Target, a ribonuclease domain-containing protein from Serratia: MPPKEMKELHKTVDNIKLNRPAYARDGIEFENSYRISPNSQRLDTGSGPYREWTVKTPGVGNRGTRRIVVDKATGKAYYSHDHYDSFIEIDLSGWK

Starting design, an 85-residue minibinder: GEKLIKKKIKKFAKVAKKLVKKSKLSKQQKVKLNFMIGKVNHKLKTGASLKTVQDAAYDTLAVMLYYGLISNKTDKKLAKKYGIN

The predicted pose of the binder on its target:
Amino acid sequence: MPPKEMKELHKTVDNIKLNRPAYARDGIEFENSYRISPNSQRLDTGSGPYREWTVKTPGVGNRGTRRIVVDKATGKAYYSHDHYDSFIEIDLSGWK
Amino acid sequence: GEKLIKKKIKKFAKVAKKLVKKSKLSKQQKVKLNFMIGKVNHKLKTGASLKTVQDAAYDTLAVMLYYGLISNKTDKKLAKKYGIN
């Protein structure tokens, strides 16, 4: 991941840990259903509630498509660069 | 008020559908955007709050920009024209 994108990811992780929204809609409920996107599978169905957070896209003038979704029950977090079409599990405690 | 802004966002949904239809986006990209536009229309029909409708429209613009269907300049113009904050 390029350095500028990594810095934005870390800023969002810090904001999540501090419960500090950077965007008006950070920390809101994320609906984990197959209706989130026509192209992706659901996250773990036995968990939740989920909360979504914005990761800034450098050079983009709007909110962009990059998100971290946090499972409040387990502490697991998921990164999507494509507005929920795909997810990568990330570890908030060790993430750099 | 809110009724006026929701009317504007309904017009945005129509414009977005036309842009997607005329585009050279992939089938999968068109399915994604039509799905998102459908959510905007559904939230309007079911009387969702203005913030909820605006959020859906804002995310639709973000994906339109991500796919290169619109430029940064067009994104700003559409957001201003249709009350998407």

The site is mostly loops. It includes the target's Y34 to N39, G59 to T65, and H81 to D85, along with the positively charged R25 and, on a strand, R67. The binder faces it with helices 2, 3 and 4.

All structures and binding outcomes here are a model's predictions, not measurements. Each mutant carries replacements in the binder and is compared with the parent sequence, the best design up to that point.

## Mutant 1: Q28H+L65Q+Y66F

Binder Q28 rests against target N39, L65 grazes target V60 and N62, and Y66 lies on target T65 and D82 while hydrogen bonding to H81. The replacements are predicted to be tolerated, with no real gain, so the parent sequence stays. H28 adds hydrogen bonding to target N39, Q65 meets target V60, and F66 trades its bond to target H81 for packing. The tyrosine hydroxyl appears dispensable.

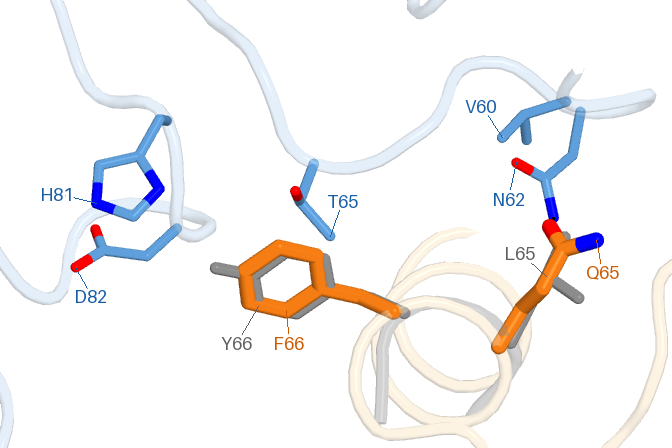
Y66F and L65Q, with old side chains in gray, new ones in orange, and target V60, N62, T65, H81 and D82 in blue. Dashes in these pictures mark polar contacts in a single prediction; some don't hold up in repeat predictions, and the text doesn't count them.

## Mutant 2: Q28L+V63L+D75H

Binder Q28 touches target N39, V63 sits against target H83, and D75 hydrogen bonds to target N62. By the model, this mutant is far less likely to bind. It has no reliable placement, so crowding of target H83 by the larger leucine is only a guess.

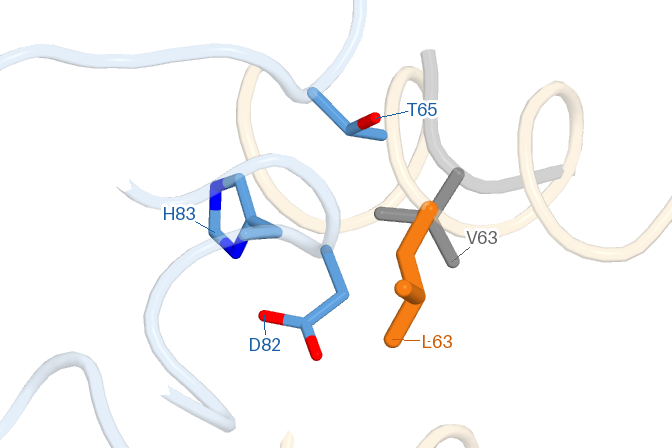
V63L beside target T65, D82 and H83.

## Mutant 3: D59Q+A62Y+Y66H

Binder D59 forms salt bridges with target R63 and R67 and a hydrogen bond with H83. A62 lies against target G64, and Y66 against target T65 and D82. The combination is predicted to be severely damaging, and no dependable structure emerges. Glutamine lacks the charge that suits the arginines, and tyrosine may not fit where alanine did.

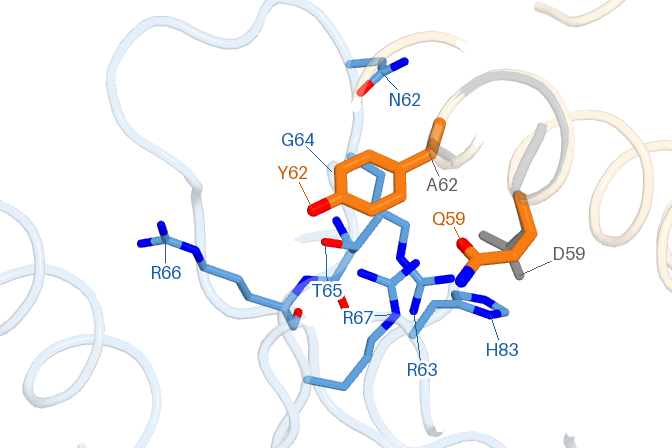
D59Q and A62Y laid onto the parent sequence's pose, near target R63, G64, R67 and H83.

## Mutant 4: K32W+Y58W+D75N

Binder K32 pairs with target D85 and bonds to the backbone of target H83. Y58 contacts target N62 and R63, and D75 bonds to target N62. Binding becomes much less likely, by the model, which cannot settle on a pose. Losing the lysine's salt bridge and accommodating bulky tryptophans are both plausible costs.

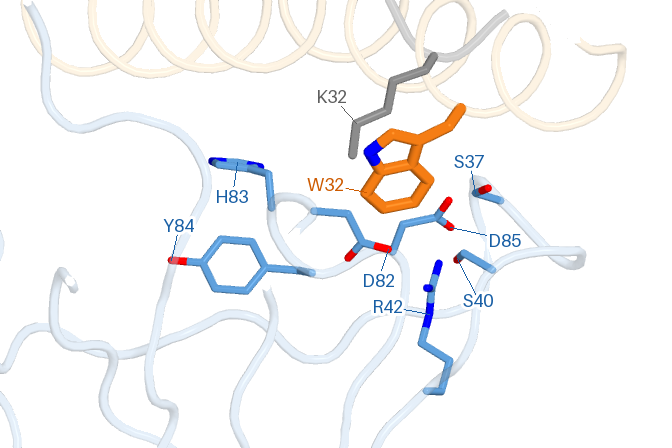
K32W near target S37, H83 and D85.

## Mutant 5: D55N+D59H+Y66S

Binder D55 pairs with target R25, D59 with target R63 and R67, and Y66 covers target T65 and D82. These replacements are predicted to be damaging. The geometry is too uncertain to read, but removing acids opposite arginines probably hurts, as may losing the ring.

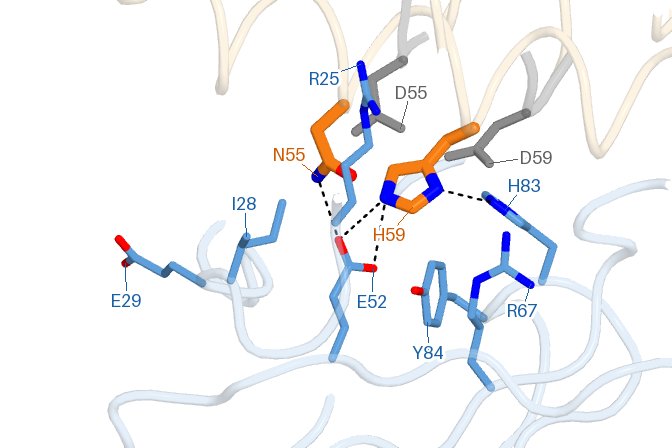
D59H and D55N with target R25, R67 and H83.

## Mutant 6: Q28H+Y58E+D75S

Binder Q28 leans on target N39. Y58 lies along target N62 and R63, bonding to the latter's backbone, and D75 bonds to target N62. This mutant is far more likely to bind, by the model, and becomes the parent sequence.

H28 hydrogen bonds to target N39 and D85, E58 keeps contact with target N62, and S75 only brushes it. The unchanged L65 now settles on target V60. An acid at 58 may suit the nearby arginines, though it forms no salt bridge here, and no single replacement can take the credit.

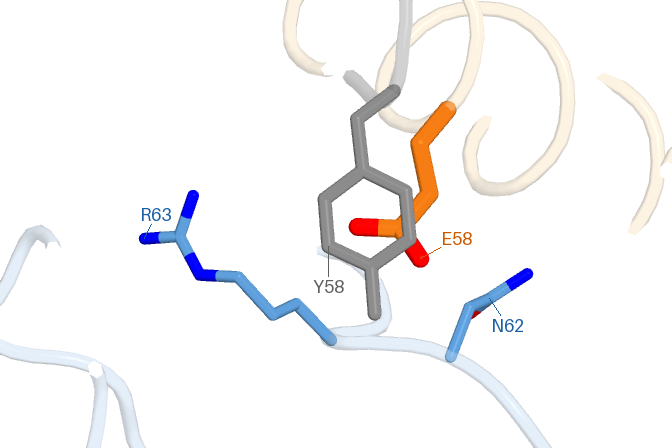
Y58E beside target N62 and R63.

## Mutant 7: K32A+F35L+V63K

Binder K32 pairs with target D85, F35 spans target R35 to P38, and V63 touches target H83. The predicted effect is heavily damaging. A32 makes little contact, L35 meets only target Y34 and P38, and H28 loses its packing on target N39 and its bond to D85. K63 takes over the salt bridge to target D85, which apparently cannot compensate for a loosened helix 2.

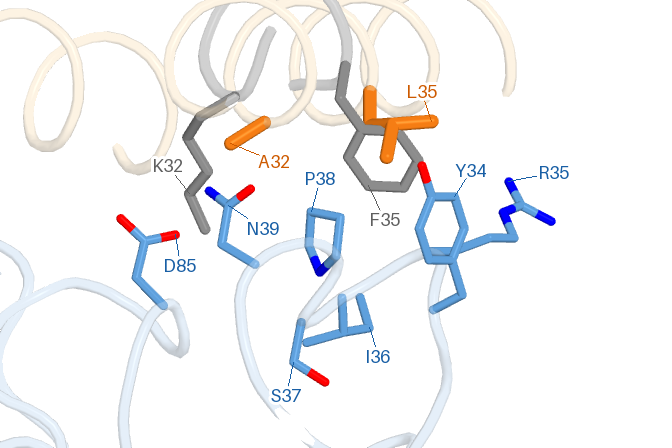
F35L and K32A with target Y34 to N39 and D85.

## Mutant 8: F35I+K39R+Y66F

Binder F35 covers target R35 to P38, K39 skims target R35 and I36, and Y66 contacts target T65, H81 and D82. By the model, binding is about as likely as before, and the parent sequence is kept. I35 touches just target I36, while F66 preserves the ring's packing. R39 bonds to the backbone of target R35 but approaches its positive charge, so gains and losses may cancel.

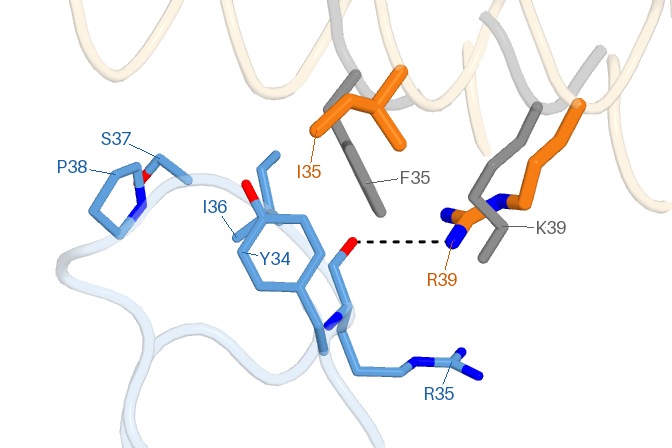
F35I and K39R along target Y34 to P38.

## Mutant 9: V31E+N72K+T74K

Binder V31 rests on target P38, N72 bonds to the backbone of target G59, and T74 has no lasting contact. This set is predicted to be damaging. None of the new side chains engages firmly, and F35 slips off target S37 and P38. A charged glutamate is probably a poor partner for the nonpolar proline ring.

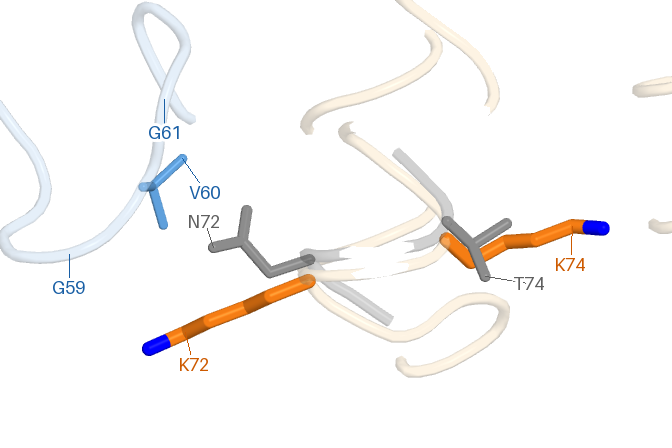
N72K and T74K with target G59, V60 and G61.

## Mutant 10: L61T+Y66H+S75Y

Binder L61 and S75 lightly touch target N62, while Y66 sits on target T65, H81 and D82. The replacements are predicted to be tolerated, leaving the parent sequence in place. T61 remains marginal and H66 keeps only target T65. New packing, by Y75 on target G61 and N62 and by N72 on target V60, may offset that loss.

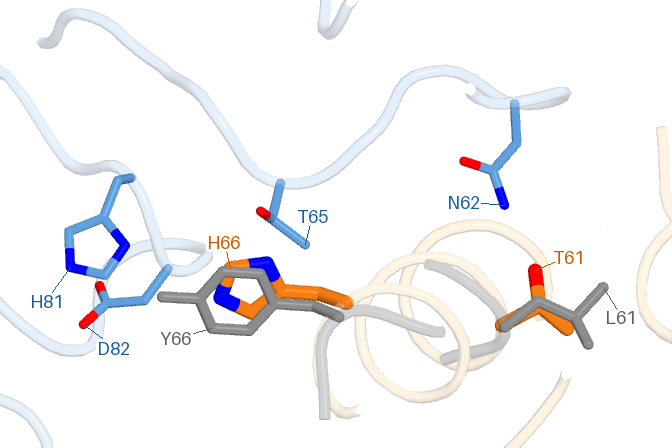
Y66H and L61T near target N62, T65, H81 and D82.

## Mutant 11: F35M+K39G+A62G

Binder F35 lies across target R35 to P38, K39 grazes that loop, and A62 meets target G64. The model rates this mutant less likely to bind. M35 retains target R35 and P38, and K32 gains a bond to the backbone of target I36, but G62 leaves target G64 and G39 holds nothing. The glycines may also destabilize their helices.

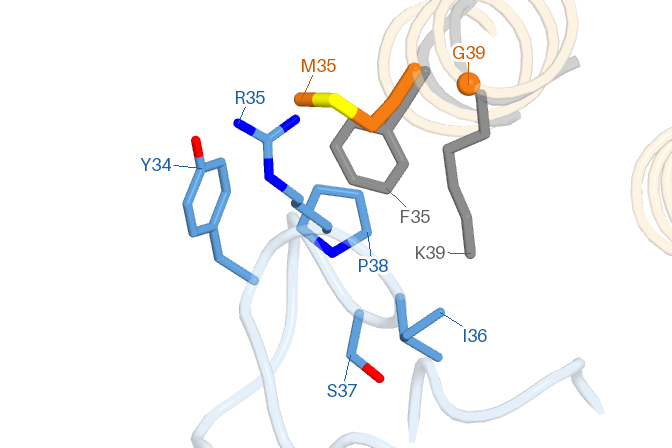
F35M and K39G beside target Y34 to P38.

## Mutant 12: V31F+E58P+D59P

Binder V31 touches target P38, E58 touches target N62, and D59 bridges to target R63 and R67. The change is predicted to be very damaging, and yields no trustworthy pose. Adjacent prolines likely disrupt helix 3, besides removing its acids at these positions.

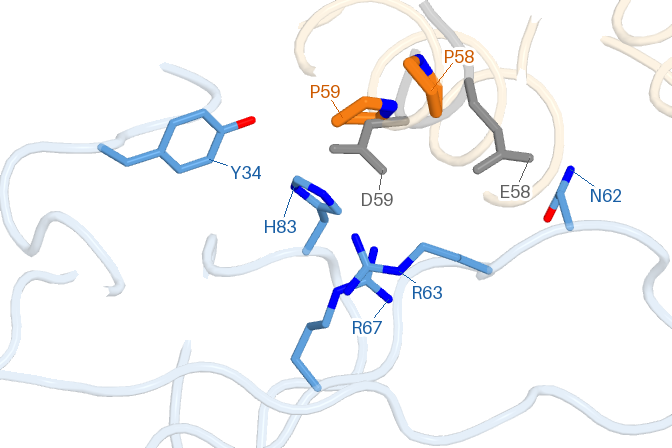
D59P and E58P near target N62, R63, R67 and H83.

## Mutant 13: D55W+L65Q+Y66F

Binder D55 lies against target R25, L65 against target V60, and Y66 hydrogen bonds to target H81. Together the replacements are predicted to be advantageous, and this becomes the parent sequence.

W55 rests on target R25, Q65 hydrogen bonds to target N62, and F66 keeps the ring's packing. E58 also gains a salt bridge to target R25. Since L65Q+Y66F brought no gain in mutant 1, tryptophan against arginine is an appealing explanation, but the backgrounds differ and it is not isolated.

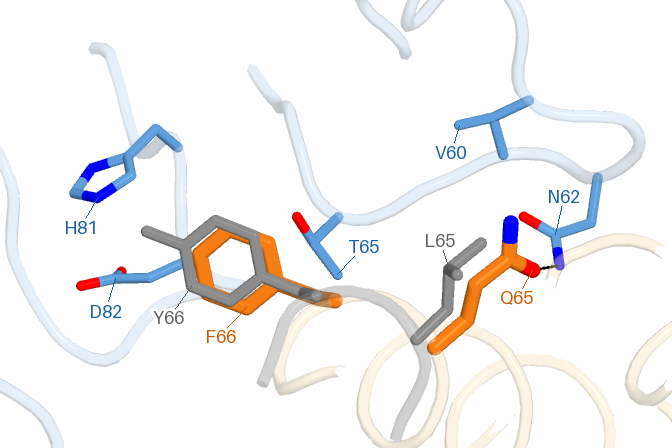
Y66F and L65Q with target V60, N62, T65, H81 and D82.

## Mutant 14: M36Y+Q65V+F66Y

Binder M36 just reaches target H83, Q65 bonds to target N62, and F66 covers target T65, H81 and D82. Binding is less likely, by the model. Y36 and Y66 hydrogen bond to target H83 and H81 respectively, but V65 disengages, H28 loses its backbone bond to target N39, and D59 loses its salt bridges to target R63 and R67. The added bonds seem to cost more useful ones elsewhere.

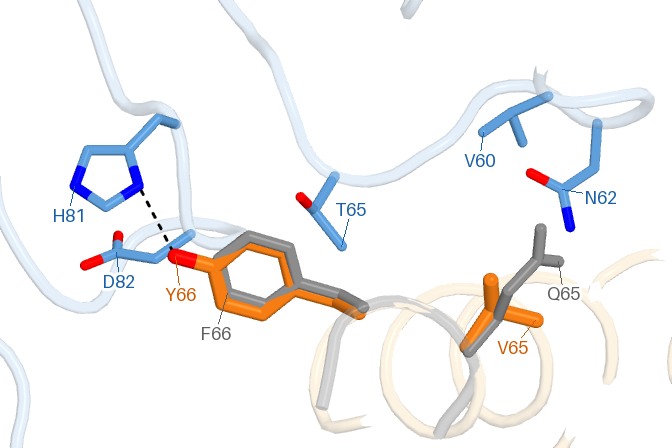
F66Y and Q65V beside target N62, T65, H81 and D82.

## Mutant 15: E58D+F66W+K76L

Binder E58 pairs with target R25, F66 lies on target T65, H81 and D82, and K76 brushes target G61. This combination is predicted to be strongly damaging. W66 keeps the same partners and L76 nestles against target G61, but D58 loses the salt bridge. Aspartate may be too short, although tryptophan's bulk could also contribute.

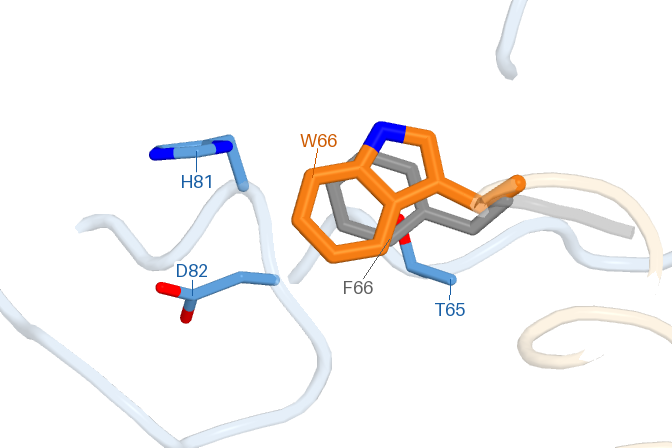
F66W against target T65, H81 and D82.

## Mutant 16: V31L+E58L+D59E

Binder V31 sits on target P38, E58 pairs with target R25, and D59 with target R25, R63 and R67. The model finds this mutant far less likely to bind. L31 and L58 make no sustained contact, and E59 keeps target R63, R67 and H83 but not R25. Leaving that arginine without these acids probably matters, as may the lost proline contact.

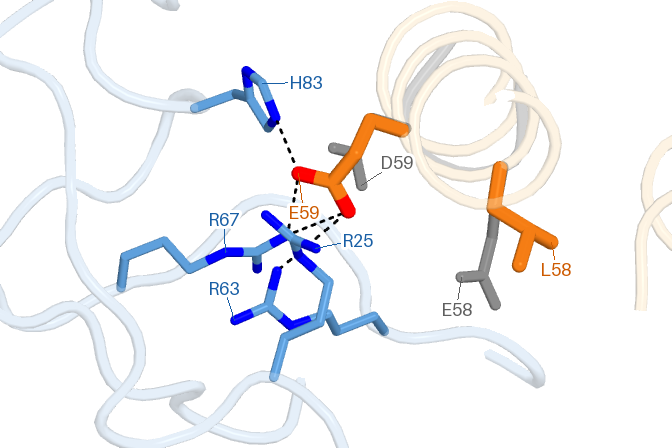
D59E and E58L with target R25, R63, R67 and H83.

## The resulting design

The best design is mutant 13, which carries Q28H+D55W+Y58E+L65Q+Y66F+D75S relative to the start: GEKLIKKKIKKFAKVAKKLVKKSKLSKHQKVKLNFMIGKVNHKLKTGASLKTVQWAAEDTLAVMQFYGLISNKTSKKLAKKYGIN

By the model, it is far more likely to bind than the starting design, and its interface is confidently predicted.

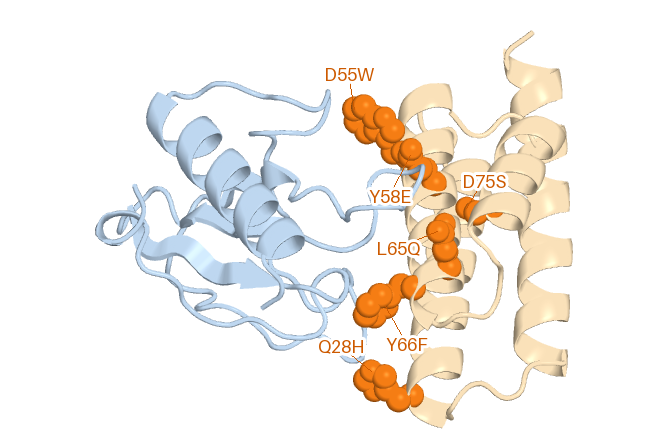
The final complex, with the target in pale blue, the binder in pale orange, and side chains changed from the start as orange spheres.

## What this target wants

Because replacements always came in groups, preferences at single positions are inferences. On binder helix 3, the predictions favor acids facing the target's arginines: glutamate at 58 for R25, and aspartate at 59 for R25, R63 and R67. Around them, tryptophan at 55 lies on target R25, compact A62 and V63 fit target G64 and H83, and a modest aromatic ring at 66 meets target T65. Polar Q65, N72 and S75 hydrogen bond to the target's G61 and N62 loop.

On helix 2, the predictions favor H28 for target N39 and D85, a positive K32 for target D85, and hydrophobic V31 and F35 along the target's R35 to P38 loop, with some latitude at 35. They argue against removing or resizing the acids at 58 and 59, dropping K32, putting charge or bulk at 31, 62 or 63, and introducing proline or glycine into the contacting helices.